# Mutating a minibinder against a tail terminator

The target is the tail terminator of Tumebacillus permanentifrigoris, or possibly one domain of it.

Target sequence: MRLSLDILHITEYVESVGPATAYYYDMMPDDEECVVLIEEPGDPKQSTNTEVRAFQLLVRARESPRARELIWGVYEALRERQSTKVELDGHVLYWIKAVQTPCPLGYDENRRPIFVVNYKCEVSAQPVR

Starting binder: RRAYGDWSPAERRRGFLTMMSIFEFQVEYERANGKNPENAQWLLARYRREYAAFEQEVREAAQ

Predicted starting complex, target first:
């Protein structure tokens, strides 16, 4: 039996180091501004001890300058900590790395701008005790 | 309320429509720029399936 790390805990971590705003996962809310983590297929398991996870981090705000400020704020906060080991829900997050720098993605149905950064991270495959 | 399970049906509907719009755009963007759209296609398919299930749930609750 295996208990993988829930994206909720990665979201809480990103919130704890990122700029003050609303953080969500799996679904973009109605909020005028938010950060949303959307998990993607990760890399195949390379060992029994760790796995590589992947996610998109989306930022939406009312206007482009604010959305850009928020996503660059998250990007810089995580870049400063990319090799910092962190305990999350009994697991270890070993590293987190952006695949590219923040870039615009487009607009939502209410013409609010969206930016994206893709991330990979390596986590323990099971809780460490 | 970071988990959408606690959101109202109206909020969930708007969220689903937004997610599908985002990934529809991402698929087109990646195709137009010679990139591999497989992850975006996978995400779009996921949200389309979840939206269909949500709409059925709402329909059944109204009966």
């Amino acid at each position: 039996m295996r208990l993988s790390l829930d994206i909720l805990h990665i979201t809480e971590y990103v919130e704890s180091v990122g700029p003050a705003t609303a953080y969500y996962y799996d679904m973009m809310p109605d909020d005028e501004e938010c950060v949303v983590l959307i998990e993607e297929p990760g890399d195949p398991k390379q060992s029994t001890n760790t796995e590589v996870r992947a996610f998109q981090l989306l930022v939406r705000a009312r206007e482009s300058p604010r959305a850009r400020e928020l996503i660059w704020g998250v990007y810089e906060a995580l870049r400063e900590r990319q090799s910092t080991k962190v305990e999350l829900d009994g697991h270890v997050l070993y590293w987190i790395k952006a695949v590219q720098t923040p870039c615009p993605l487009g607009y939502d149905e209410n013409r609010r701008p969206i930016f994206v950064v893709n991330y990979k991270c390596e986590v323990s495959a099971q809780p460490v005790r | 309320r970071r988990a959408y399970g606690d959101w109202s049906p109206a909020e969930r509907r708007r969220g689903f429509l937004t997610m599908m719009s985002i990934f529809e755009f991402q698929v087109e963007y990646e195709r137009a720029n010679g990139k591999n759209p497989e992850n975006a296609q996978w995400l779009l398919a996921r949200y389309r399936r979840e939206y269909a299930a949500f709409e059925q749930e709402v329909r059944e609750a109204a009966q």

All structures and binding effects described here are computed, with none measured.

## R2Y, A3Q and F25W

This variant is predicted to destabilize the complex with the target. In the binder's N-terminal loop, R2 forms a salt bridge with target E15. Tyrosine keeps a hydrogen bond there and spreads along the target helix from L8 to E15, but has no charge. Q3 adds a hydrogen bond to target Y25, while W25, in the binder's first helix, rests on target L105 as phenylalanine did. The added contacts may not repay the lost charge pair. The starting binder remains the reference.

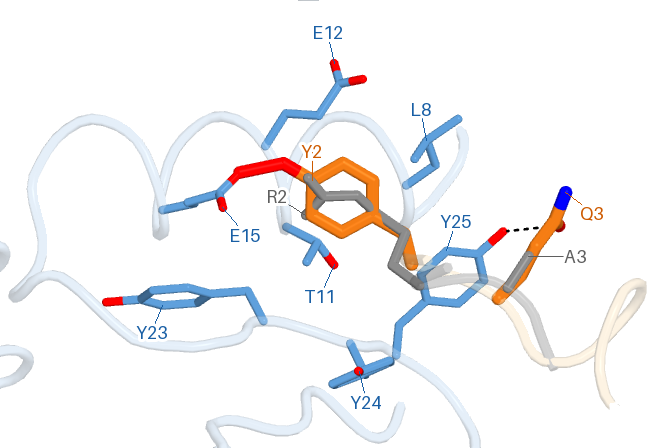
R2Y and A3Q near target E15 and Y25, with old side chains gray, new ones orange and target residues blue. These views use one predicted model apiece and draw its polar contacts as dashes; some don't hold up in repeat predictions, and the text doesn't count them.

## R14K, S21L and Y29M

Against the reference, this variant is predicted to bind tighter. All three mutations lie in the first helix. K14 preserves arginine's salt bridge with target D30. S21 and Y29 had no steady partners, whereas L21 lies against target D108 and M29 against target L105. Binder E11 also no longer sits near the like-charged target D30. Broader packing and less repulsion plausibly help, though no mutation can be credited alone. This variant becomes the reference.

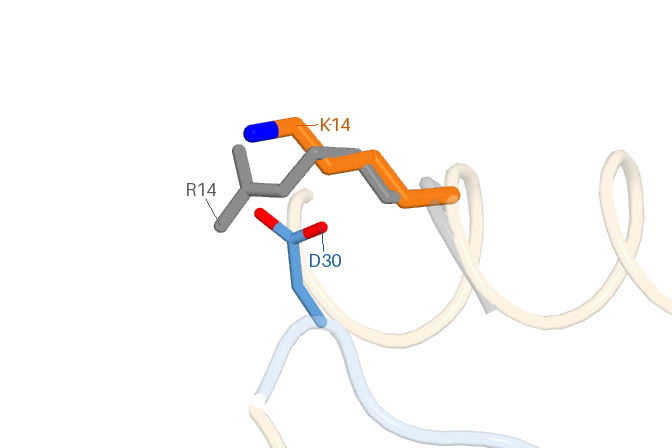
R14K beside target D30.

## R2E, M29S and N39M

With these mutations, the binder's modelled hold on the target is looser. Glutamate gives position 2 the same charge as target E15, and both the salt bridge and the hydrogen bonds to the target's Y23–Y25 strand disappear. Serine gives up methionine's contact with target L105. In the second helix, M39 gains packing against target E40 and P41, apparently too little to compensate. The reference stays.

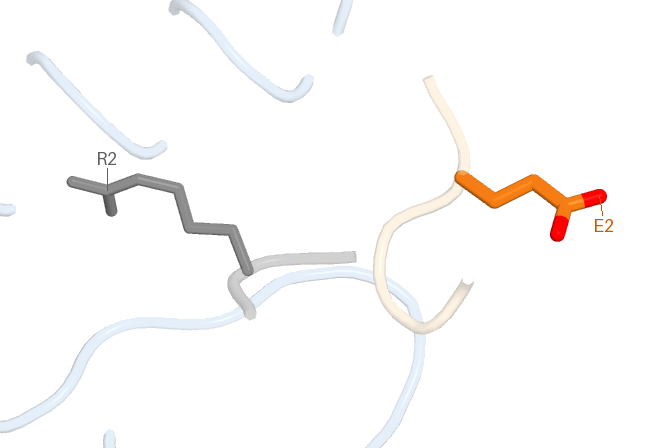
R2E, with the old binder laid onto the new pose and no target residue close enough to draw.

## W7M, L21M and Q26M

The predicted effect is much weaker binding. In the binder's loop, the broad W7 ring covers target Y24, M27, M28 and P29; methionine reaches only M27 and P29. Binder R2 also loses its salt bridge and strand hydrogen bonds, suggesting that tryptophan helps position the loop. In the first helix, M21 keeps the contact with target D108, but M26 cannot reproduce glutamine's hydrogen bond to target Q56. The mutations are dropped.

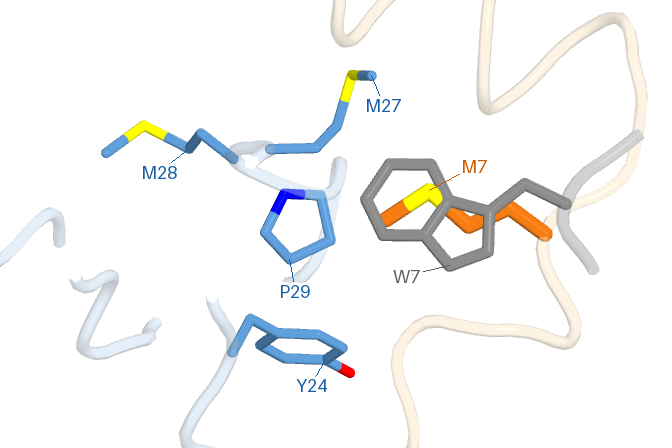
W7M with target Y24, M27, M28 and P29.

## A3L, W7Y and I22L

For binding the target, this combination is computed to be strongly unfavorable. Tyrosine, like methionine, loses target Y24 and M28, and binder R2 again loses its polar contacts, so an aromatic ring alone seems insufficient at position 7. L3 gains contact with target E12 and a backbone hydrogen bond to target Y25. In the first helix, L22 keeps target M28 and I114 but loses L58, perhaps because leucine branches farther from the backbone than isoleucine. The reference is unchanged.

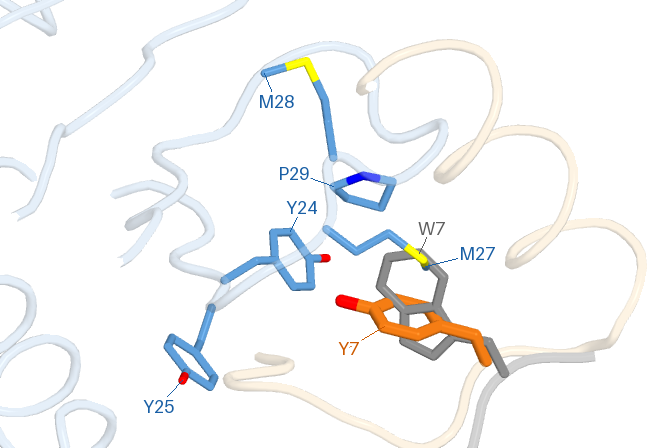
W7Y with target Y24, M27, M28 and P29.

## R2Y, Q26L and L43E

It would seem that these mutations leave predicted affinity far lower. Y2 again trades the salt bridge with target E15 for a hydrogen bond and helix packing. L26 touches target L105 and V116 but forfeits the hydrogen bond to target Q56. In the second helix, L43 lay against target I38; glutamate only grazes it and brings negative charge near target E39 and E40. Any of these could contribute, and none is kept.

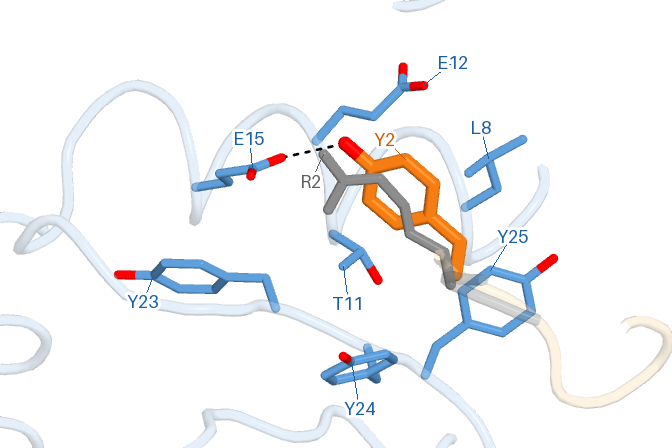
R2Y with target L8, T11, E12, E15 and Y25.

## R1V, R2W and Q26I

These mutations are predicted to destabilize the complex greatly. The binder's N-terminus shifts: V1 occupies the target surface around L8, E15 and Y25, which R1 did not, while W2 lies on target Y24 without a salt bridge. I26 retains target L105 but loses the hydrogen bond to Q56. That loss recurs with methionine, leucine and isoleucine, suggesting a need for glutamine's polar amide. The reference holds.

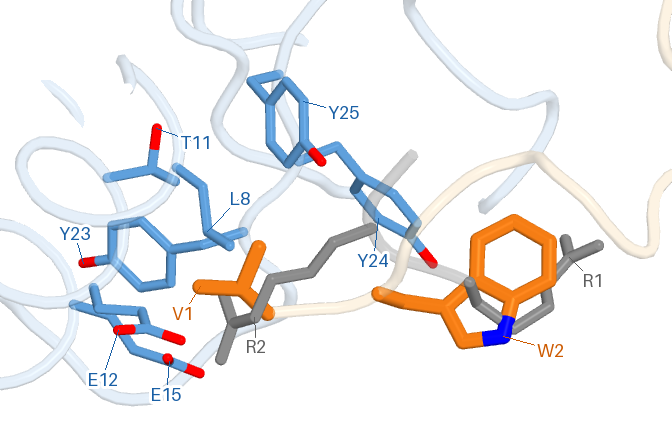
R1V and R2W near target E15, Y23, Y24 and Y25.

## R2H, K14Y and R46Y

This variant and the reference are predicted to bind about equally. H2 loses arginine's contacts, and Y46, in the second helix, loses the salt bridge with target D26. Y14 gives up its own salt bridge, but its ring packs against target M28, P29, D30, D108 and E109, and it hydrogen-bonds to target R60, D108 and R112. This network may offset the losses. The reference is retained.

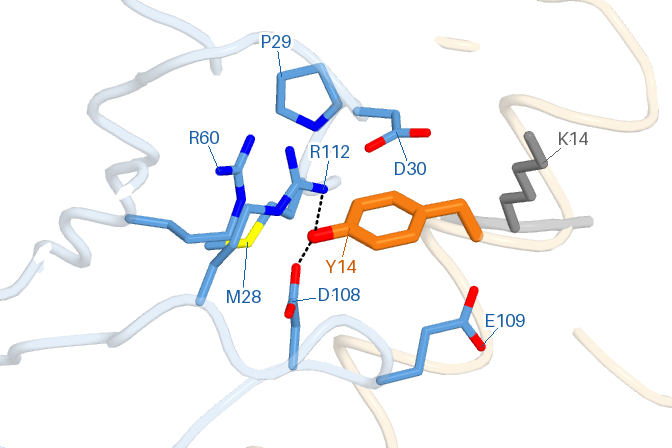
K14Y among target M28, P29, D30, R60, D108, E109 and R112.

## R12H, I22L and F23Y

Here the modelled hold on the target is far looser. Position 12, in the first helix, only brushes target M27 either way. L22 leaves target M28, L58 and I114 for L105. Next to it, Y23 hydrogen-bonds to target Q56 but loses phenylalanine's packing against target I38. Binder R2 loses its strand hydrogen bonds too. Altered shape in the middle of the helix probably disturbs the hydrophobic fit, and the variant is set aside.

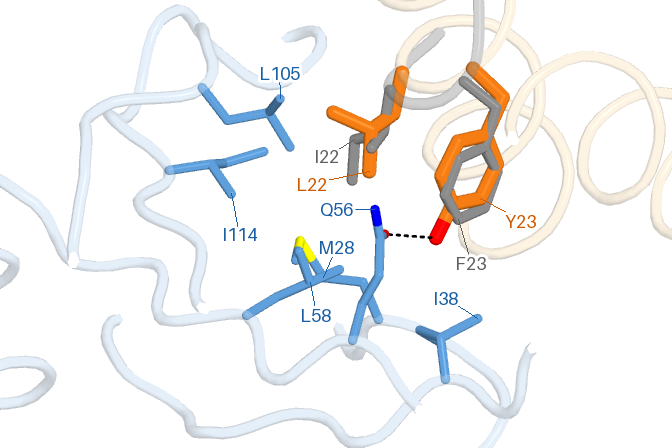
I22L and F23Y with target M28, I38, Q56, L58, L105 and I114.

## R2K, K14P and F23L

The likely effect, by computation, is weaker binding. K2 preserves the salt bridge with target E15 and extends its packing to target T11 and E12. P14, however, loses the salt bridge with target D30, and proline can distort a helix. The smaller L23 loses target I38 and scarcely reaches Q56. These losses seem likelier causes than the lysine. The reference stays.

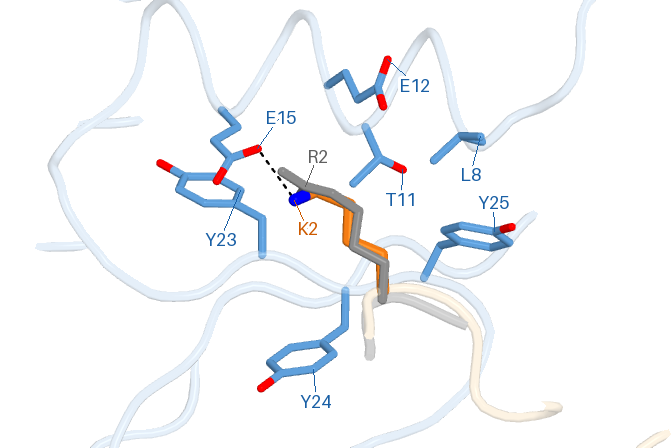
R2K with target T11, E12, E15, Y23, Y24 and Y25.

## A3D, E30A and E57A

Together these have essentially no predicted effect on binding. D3 loses alanine's contact with target Y25, and binder R2 loses its backbone hydrogen bond to that residue, so these contacts appear dispensable here. Positions 30 and 57, in the binder's first and second helices, have no steady target contact before or after. Nothing is carried forward.

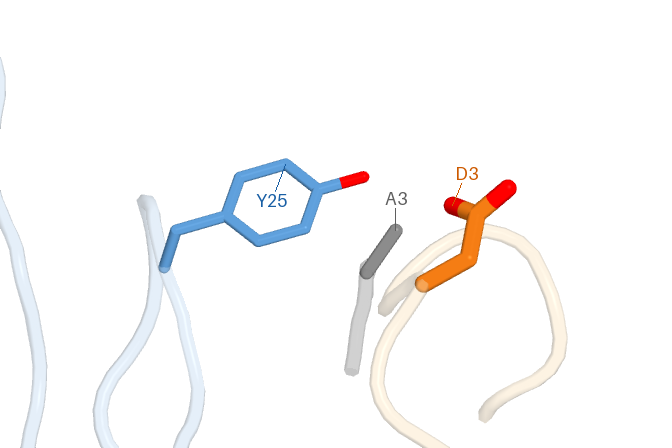
A3D beside target Y25.

## R2L, F23L and L43M

Predicted affinity appears to end up far lower. L2 has neither the salt bridge with target E15 nor the strand hydrogen bonds. L23 makes no steady contact, and binder I22 again slips off target M28, as in the other variants that replace F23. Phenylalanine may therefore support its neighbor's packing. M43 adds target E40 and Q56 to its contact with I38, apparently without making up the difference. The reference remains.

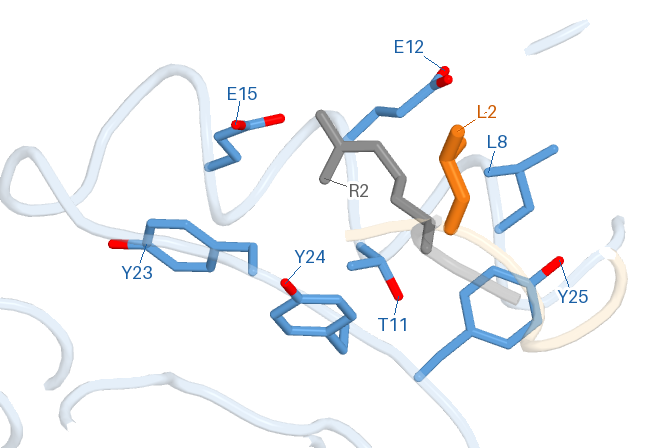
R2L near target L8, E15 and Y25.

## R2K, R12Q and F25M

This variant is predicted to stabilize the complex. K2 keeps the salt bridge with target E15 and the backbone hydrogen bond to Y25, while its aliphatic stem lies along target T11, E12, Y23, Y24 and Y25. This time, binder K14 and F23 are intact. Flexible M25 extends phenylalanine's contact with target L105 to G106, and Q12 stays marginal. Binder N39 also gains a hydrogen bond to target E40. The gain cannot be assigned to one mutation, and all three enter the new reference.

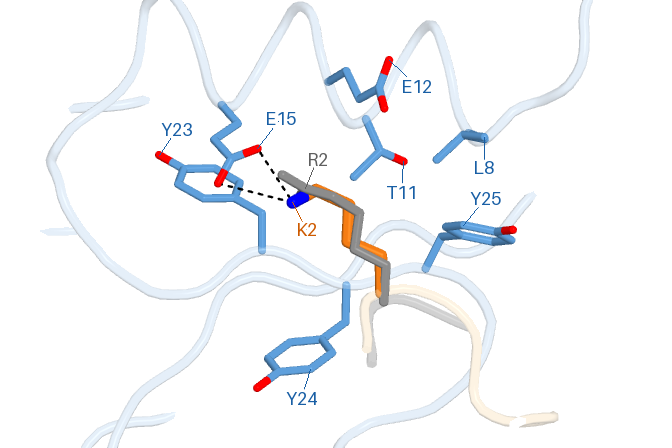
R2K with target T11, E12, E15, Y23, Y24 and Y25.

## K2M, Y4L and N39S

Relative to the new reference, this variant is expected to bind more weakly. Methionine keeps much of lysine's packing but loses the salt bridge with target E15 and the backbone hydrogen bond to Y25, suggesting that length alone is not enough. In the same loop, L4 keeps target M27 but loses D26. The shorter S39 loses the hydrogen bond to target E40. The mutations are discarded.

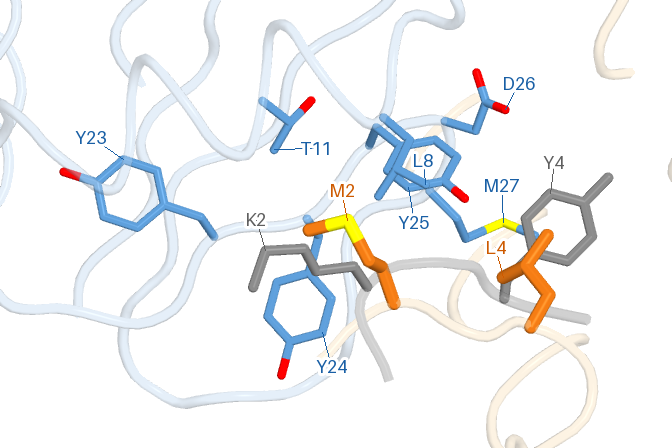
K2M and Y4L near target L8, T11, Y23, Y24, Y25, D26 and M27.

## K14L, I22V and L43M

The modelled hold is neither appreciably tighter nor looser. L14 still lies against target D30 without a salt bridge, so charge seems optional there. V22 loses target M28 and I114, but keeps L58 and adds L105; valine shares isoleucine's branching near the backbone, which may explain the tolerance. M43 packs against target E40, which leucine now only grazes. The reference is kept.

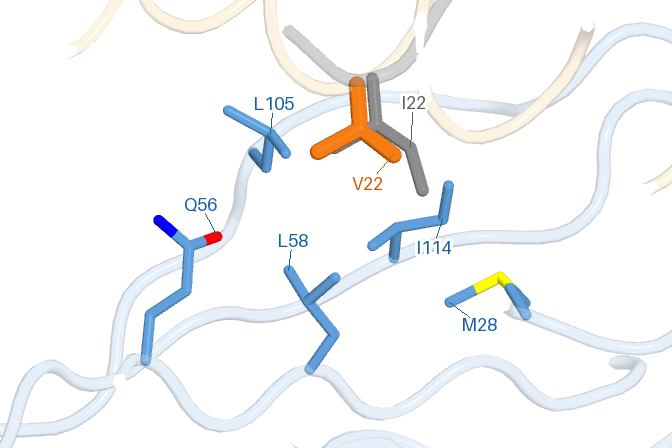
I22V with target M28, L58, L105 and I114.

## Y4F, Q12Y and I22A

The computed effect is weaker binding. Alanine is too small to fill isoleucine's place among target M28, L58 and I114. F4 lacks only tyrosine's hydroxyl, yet loses its contacts with target D26 and M27, and binder K2 loses some packing. Y12 remains marginal beside target M27. Both the vacated hydrophobic site and the altered loop could contribute. The reference stands.

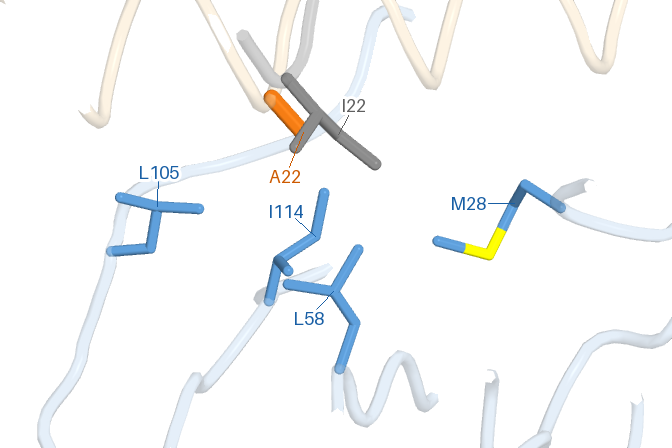
I22A with target M28, L58, L105 and I114.

## What the predictions favor

The best design carries R2K, R12Q, R14K, S21L, F25M and Y29M. It is predicted to bind far better than the starting binder, with a confidently modelled interface.

Final binder: RKAYGDWSPAEQRKGFLTMMLIFEMQVEMERANGKNPENAQWLLARYRREYAAFEQEVREAAQ

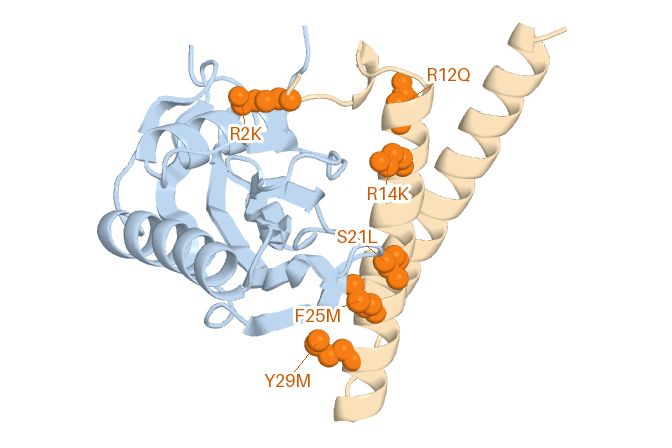
The final complex, with the target pale blue, the binder pale orange and side chains that differ from the start as orange spheres.

Because every variant combines mutations, preferences at single positions are inferences. In the binder's loop, the predictions favor a long, positive side chain at position 2 facing target E15, tyrosine at 4 against target D26 and M27, and tryptophan at 7 across target Y24 and M27 to P29.

In the first helix, they favor isoleucine at 22, or possibly valine, against target L58, and phenylalanine at 23 against target I38. Glutamine at 26 supplies the hydrogen bond to target Q56. Leucine at 21 reaches target D108, while methionines at 25 and 29 cover target L105. Position 14 accepts lysine, tyrosine or leucine beside target D30. Binder M19 on target M27, M28 and I38, and Y47 on target D26, also carry the interface but are untested.

The predictions argue against acidic or purely hydrophobic residues at 2, smaller residues at 7, proline at 14, leucine or alanine at 22, leucine or tyrosine at 23, and nonpolar replacements for Q26.